# Shaping a nanobody against MoaD

A proline sits in a helical stretch of our target, a small nonpolar ring on a surface crowded with charges. The target is the molybdopterin synthase subunit MoaD from an unclassified Nocardiopsis, and the binder is a 118-residue nanobody, numbered sequentially rather than by an antibody scheme. All the structures and binding outcomes here are computational predictions, not experimental measurements.

Here is the target: MRVTVHLTSVLRVDAEGATHVPLEVEDGTELRGVLDALAARHPGLDRRIRDEQGALRRYVNVFVDQDECRSVGGLEAPVHDGSDVRLLPSVAGG

And here is the starting nanobody: EVQLVESGGGLVQAGGSLRLSCAASGSISDKSIRRWYRQAPGKQRELVASIYYNGRTYYVDSVKGRFTISRDNAENTLYLQMNSLKPEDTAVYYCWDLNVGYIVIRYWGQGTQVTVSS

The predicted pose of the binder on its target:
Amino acid sequence: MRVTVHLTSVLRVDAEGATHVPLEVEDGTELRGVLDALAARHPGLDRRIRDEQGALRRYVNVFVDQDECRSVGGLEAPVHDGSDVRLLPSVAGG
Amino acid sequence: EVQLVESGGGLVQAGGSLRLSCAASGSISDKSIRRWYRQAPGKQRELVASIYYNGRTYYVDSVKGRFTISRDNAENTLYLQMNSLKPEDTAVYYCWDLNVGYIVIRYWGQGTQVTVSS
């Protein structure tokens, strides 16, 4: 299935300037697997969004389509073919 | 298709060392991520260590300074050197590979038992 990850400007530095990253993953892959695939393409980016235990950093919001992931299972959130995954670090000036 | 086979597990006394190996068969991408996970009885499987294709490594806090993840790309083998073992390290250890081809696929090994006696 195809999934597109969308990056805000602060994250693009660690993704060689990319605004979005198209990924092809196995059918039935959950959000954790999508982020793993992203990390394989851009290792430096993963450190920005997950800690050394693999958990999402508190200041990073991830949306799977219209849902903020913590409301639908966190890293186990379901992902569908054609889903958009948005990475929104909460740098809101602090 | 990738098959992962762990070896090197066993019974060891606390303070001892073990070296786990994970042989991979099939085509391994040069952009893979490789990991060790473990699962103790009655607990959820947890990440232990990761190594990225660029050599970057990460460890869970409970094993930092005691465990070292490494790989030998010529032999398609992943290693976990485990030093200063504690009874809390007792678990089934699983090799994990993220194969990055046209489709990104996750592979699991069958697991190897590590038992640390006090």
């Amino acid at each position: 299935m195809r999934v597109t990850v969308h990056l805000t400007s602060v994250l693009r530095v660690d993704a060689e300037g990319a605004t979005h990253v198209p990924l092809e993953v196995e059918d039935g892959t959950e959000l954790r697997g999508v982020l793993d695939a992203l990390a394989a393409r851009h290792p430096g980016l993963d450190r920005r969004i997950r800690d050394e235990q693999g958990a999402l950093r508190r200041y990073v919001n991830v949306f799977v389509d219209q849902d903020e992931c913590r409301s639908v299972g966190g890293l186990e959130a379901p992902v569908h073919d054609g889903s958009d995954v948005r990475l929104l670090p909460s740098v809101a000036g602090g | 298709e990738v098959q992962l086979v762990e070896s090197g597990g066993g019974l060891v006394q606390a303070g001892g060392s073990l070296r786990l190996s994970c042989a991979a068969s099939g085509s391994i991408s040069d952009k893979s991520i490789r990991r060790w996970y473990r699962q103790a009885p009655g607990k959820q499987r947890e990440l232990v260590a990761s190594i990225y294709y660029n050599g970057r490594t990460y460890y869970v806090d409970s094993v930092k300074g005691r465990f070292t993840i490494s790989r030998d790309n010529a032999e398609n083998t992943l290693y976990l050197q485990m030093n200063s073992l504690k009874p809390e390290d007792t678990a089934v250890y699983y090799c994990w590979d993220l194969n990055v081809g046209y489709i990104v696929i996750r592979y699991w090994g069958q697991g190897t038992q590590v038992t640390v006696s006090s």

In the starting model, CDR2 gathers around that proline, target P43, while CDR1 faces the helix carrying target D36, A39 and A40. CDR3 runs alongside target E24 to E26. We compare each mutant with the current lead, initially this starting design.

## 1. V104M

V104M, in CDR3, is disfavored by the calculation. The valine's backbone hydrogen-bonds to the backbone of target E24 and E26, and its side chain rests on target A37. The mutant has no reliable docked structure. Branched valine suits an extended backbone, and flexible methionine may support that pairing less well.

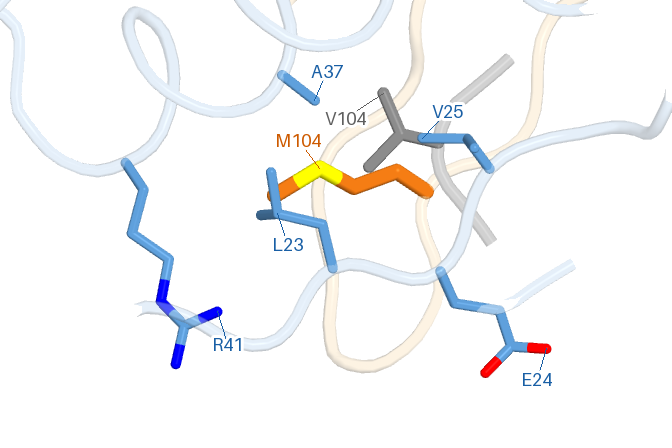
V104M near target E24, V25 and A37, with the old side chain gray, the new one orange and target residues blue. Each close-up shows one of several predicted models, with close polar atoms joined by dashes; the text counts only contacts that most of the models share.

## 2. V100W

Also in CDR3, V100W is expected to hurt. The valine only grazes target A40 and R41, and with tryptophan the binder cannot be placed with confidence. Perhaps the large ring crowds the helix or reshapes the loop.

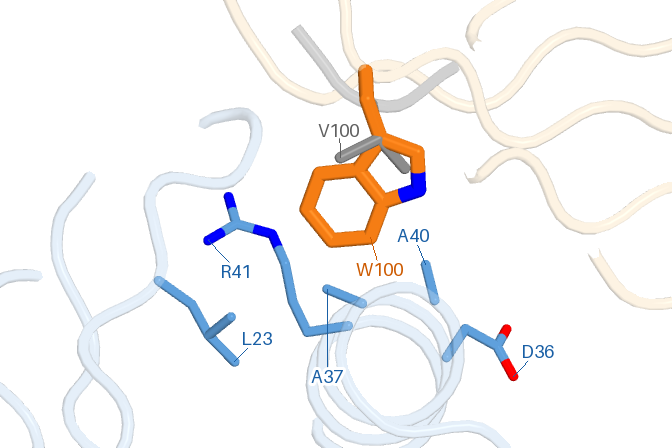
V100W laid onto the earlier pose, near target A37, A40 and R41.

## 3. N54D

The calculation disfavors N54D in CDR2. Asparagine lies against target P43, while the aspartate mutant's placement is uncertain. The shapes are similar, so the likely cost is a charge beside a nonpolar ring.

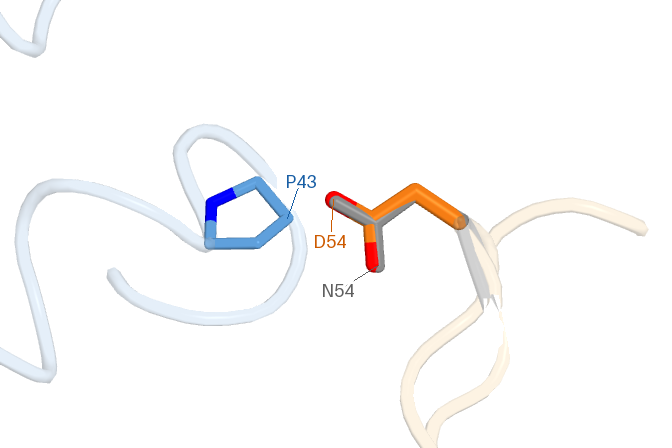
N54D laid onto the earlier pose, beside target P43.

## 4. I105V

Trimming CDR3 with I105V is expected to hurt. Isoleucine leans on target E26, and the valine mutant yields no trustworthy complex. The missing carbon may help cover the glutamate's nonpolar stem, though the contacts hardly explain such sensitivity.

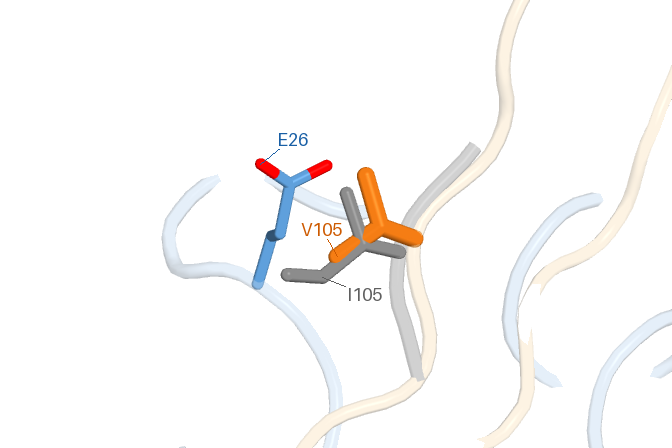
I105V beside target E26.

## 5. Y53Q

Y53Q, in CDR2, is disfavored by the calculation. Tyrosine sits against target P43, and with glutamine the binding geometry becomes doubtful. Aromatic faces pair well with proline rings, and a flexible amide is probably a poor substitute.

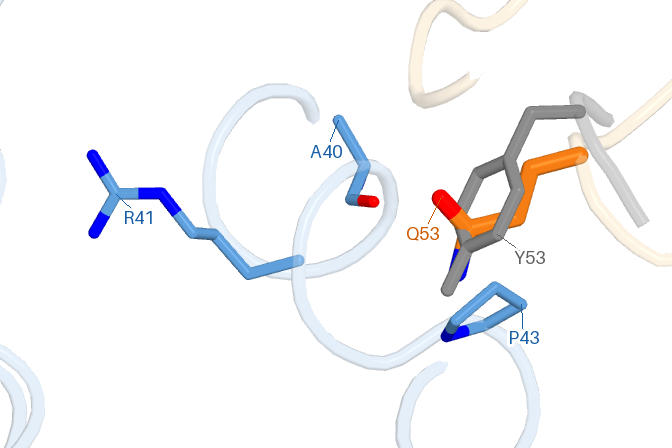
Y53Q near target A40, R41 and P43.

## 6. Y58L

We expect Y58L, further along CDR2, to hurt. The tyrosine lies against target R47, whereas the leucine mutant finds no dependable position. Leucine offers neither a flat face nor a polar group, which may matter on this charged patch.

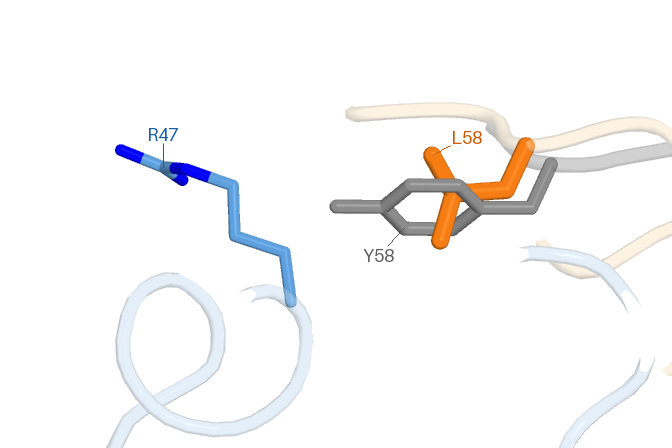
Y58L beside target R47.

## 7. I33P

In CDR1, I33P is disfavored by the calculation. Isoleucine covers target A39 and A40, and the proline mutant cannot be docked convincingly. Proline has less reach and constrains the backbone, and either could spoil the fit.

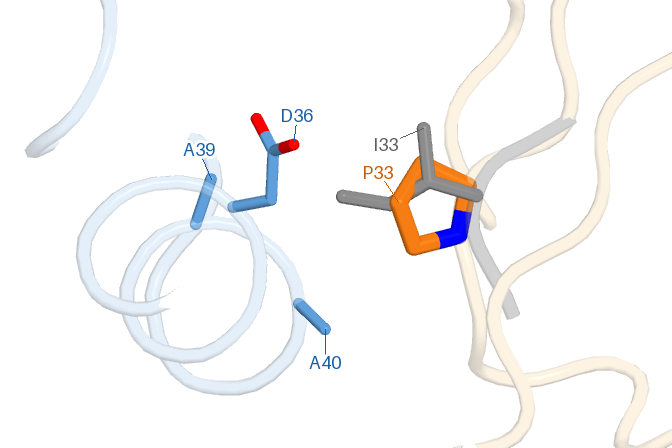
I33P laid onto the earlier pose, near target D36, A39 and A40.

## 8. N54R

N54R is expected to hurt. Again we give up the asparagine on target P43, and again the placement is uncertain. With both charges disfavored, this CDR2 position seems to prefer a compact, neutral side chain.

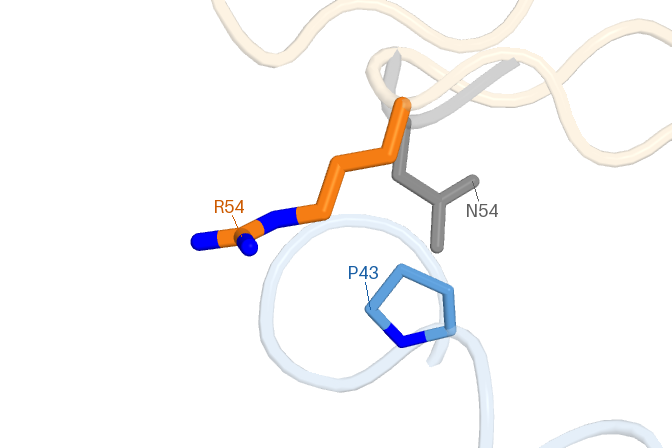
N54R laid onto the earlier pose, beside target P43.

## 9. Y58R

The calculation favors Y58R, which becomes the current lead. Where tyrosine only met target R47, arginine keeps that contact, reaches target E52, forms a salt bridge with target D46 and hydrogen-bonds to the backbone of target R50 and D51.

There are possible costs: it approaches the positive target R57, and binder Y52 loses touch with target A39. Its length and hydrogen-bond donors, which leucine lacks, appear to outweigh them.

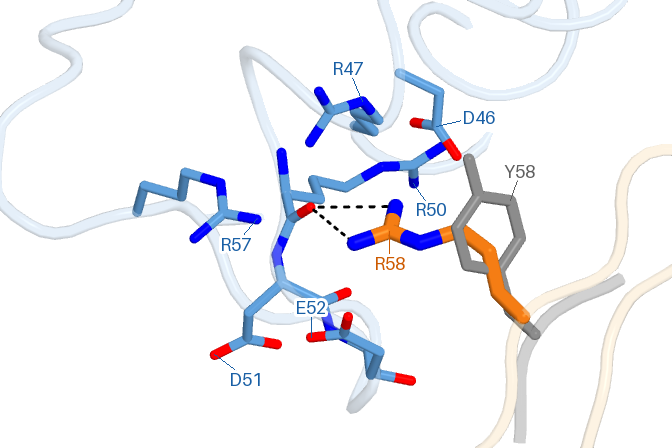
Y58R among target D46, R47, R50, D51, E52 and R57.

## 10. R35T

R35T, in CDR1, is expected to hurt badly. The arginine forms a salt bridge with target D36, although it also sits near the positive target R50. With threonine, no credible complex emerges. The bridge is probably worth much more than relief from that repulsion.

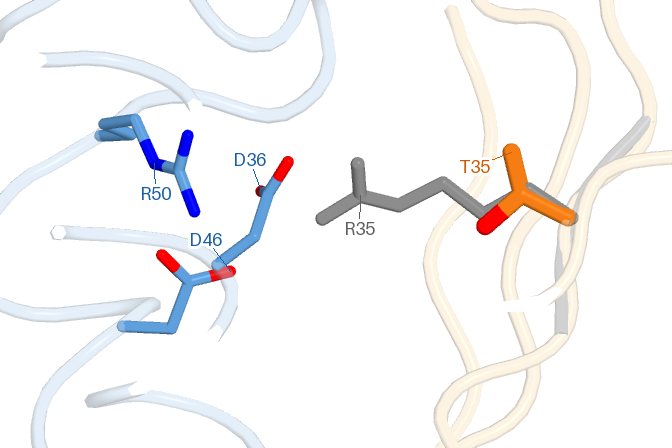
R35T laid onto the earlier pose, near target D36, D46 and R50.

## 11. R106T

The calculation strongly disfavors R106T in CDR3. In the current lead, this arginine pairs with the charge of target E30 and touches target G33. The mutant's docking is unreliable, plausibly because short, neutral threonine cannot serve this acidic edge.

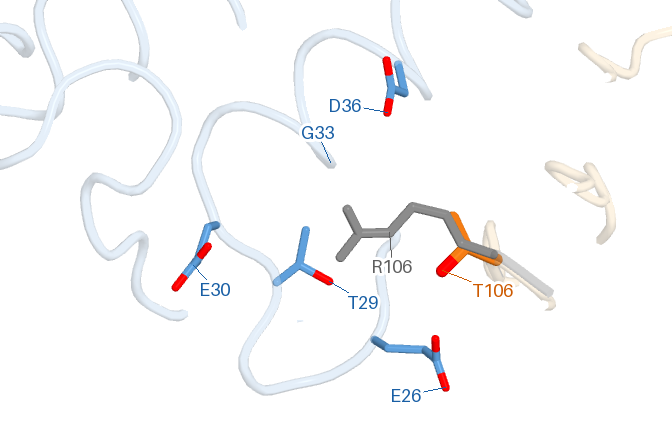
R106T near target E26, E30 and G33.

## 12. Y52H

Y52H, in CDR2, is strongly disfavored as well. Tyrosine contacts target P43 and D46 and hydrogen-bonds to the aspartate. The histidine mutant has no well-defined placement. Its smaller ring probably cannot cover the proline and still reach the acid.

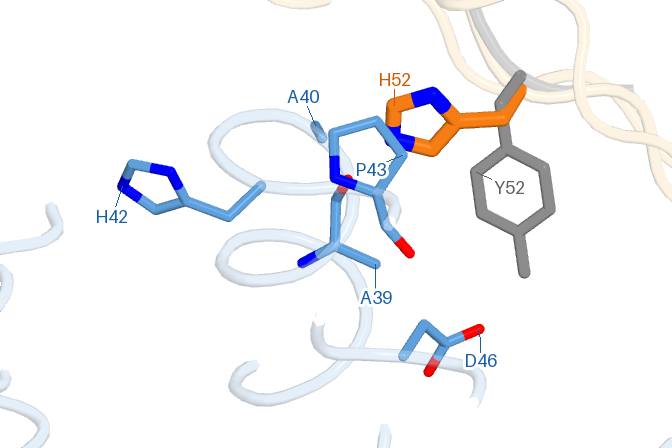
Y52H laid onto the earlier pose, near target A39, P43 and D46.

## 13. R56Y

R56Y, in CDR2, is expected to help, and it joins Y58R in the current lead. The arginine sits close to target R47, positive against positive. Tyrosine only brushes target P43 and G44, so the gain likely comes from removing repulsion more than from new packing.

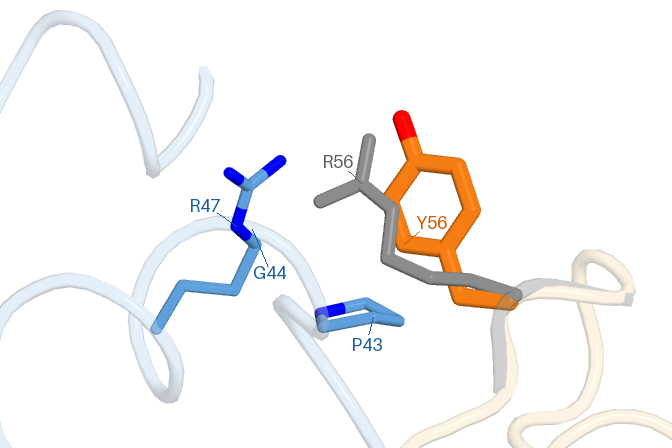
R56Y near target P43, G44 and R47.

## 14. I33L

I33L is favored by the calculation and is carried forward with Y58R/R56Y. Isoleucine touches target A39 and A40, but leucine touches only A40. Elsewhere, binder L98 gains contact with target A37, and binder I103 loses target E26.

These exchanges do not clearly explain the gain. Leucine, unlike proline, keeps the hydrophobic bulk, and its different branching may let neighboring residues settle better.

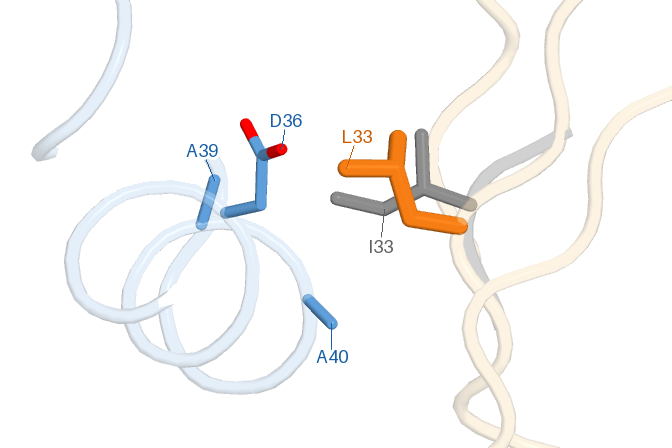
I33L near target D36, A39 and A40.

## 15. R58F

We expect R58F to hurt substantially. In the current lead, the arginine contacts target R47, D51 and E52 and hydrogen-bonds to the backbone of target R50 and D51, though the D46 salt bridge is no longer seen. Phenylalanine retains only the R47 contact.

Binder Y53 picks up target A40 and binder Y56 settles onto target P43, but that does not compensate. Taken with tyrosine and leucine, this suggests that position 58 needs a long, positive hydrogen-bond donor.

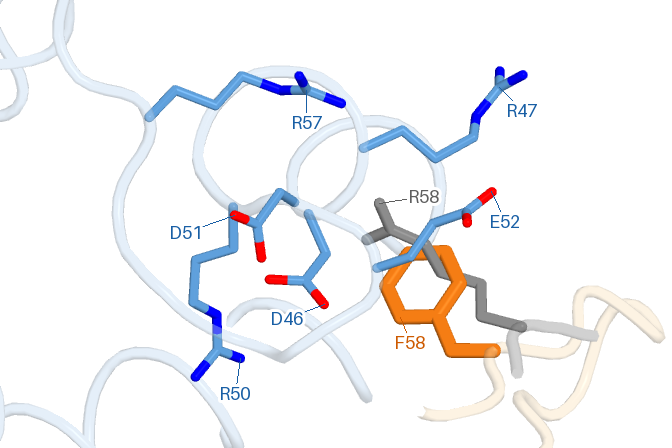
R58F among target D46, R47, R50, D51, E52 and R57.

## 16. I103M

I103M, in CDR3, is essentially neutral in the calculation, so the current lead keeps isoleucine. That residue lies on target E24 and V25, while methionine touches only E24. The V25 contact appears dispensable.

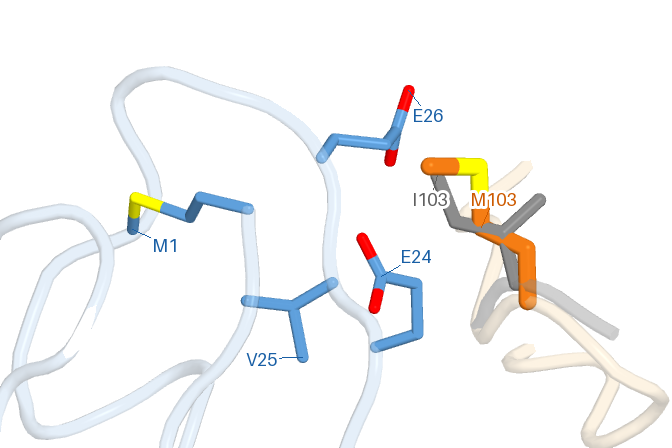
I103M near target E24, V25 and E26.

## What this target wants

The best design carries I33L/R56Y/Y58R. The calculation favors it by a wide margin over the start and models its interface with confidence.

Here is its sequence: EVQLVESGGGLVQAGGSLRLSCAASGSISDKSLRRWYRQAPGKQRELVASIYYNGYTRYVDSVKGRFTISRDNAENTLYLQMNSLKPEDTAVYYCWDLNVGYIVIRYWGQGTQVTVSS

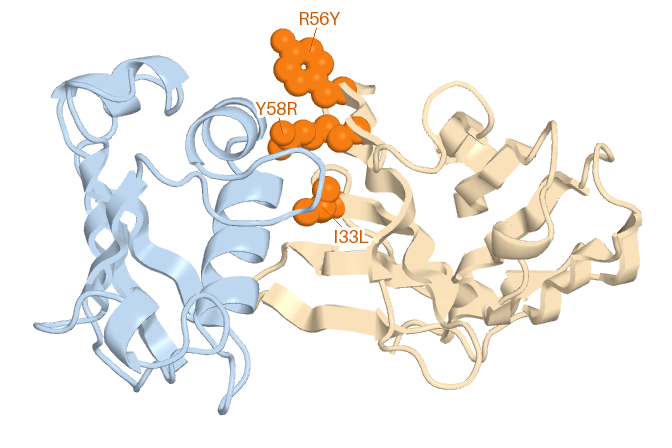
The final complex, with the target pale blue, the binder pale orange and the side chains that differ from the start shown as orange spheres.

The predictions favor arginine where it finds a polar partner. Binder R35 pairs with target D36, and binder R58 reaches the backbone of target R50 and D51. Binder R106 also matters, although in the final model it makes a backbone hydrogen bond to target E26 in place of the E30 bridge. At binder position 56 they favor tyrosine, which ends up resting on target R47.

Around target P43, they favor binder Y52 and Y53 with a neutral N54, and Y52 also supplies a hydrogen bond to target D46. Against the helix at target A40, they favor leucine at binder position 33. Along target E24 to E26, binder V104 and I105 are best kept as they are, while position 103 tolerates methionine.

The calculation steers us away from charge at binder position 54, arginine at 56, proline at 33, tryptophan at 100 and purely hydrophobic side chains at 58. It is just as wary of shortening the arginines and tyrosines that carry this interface.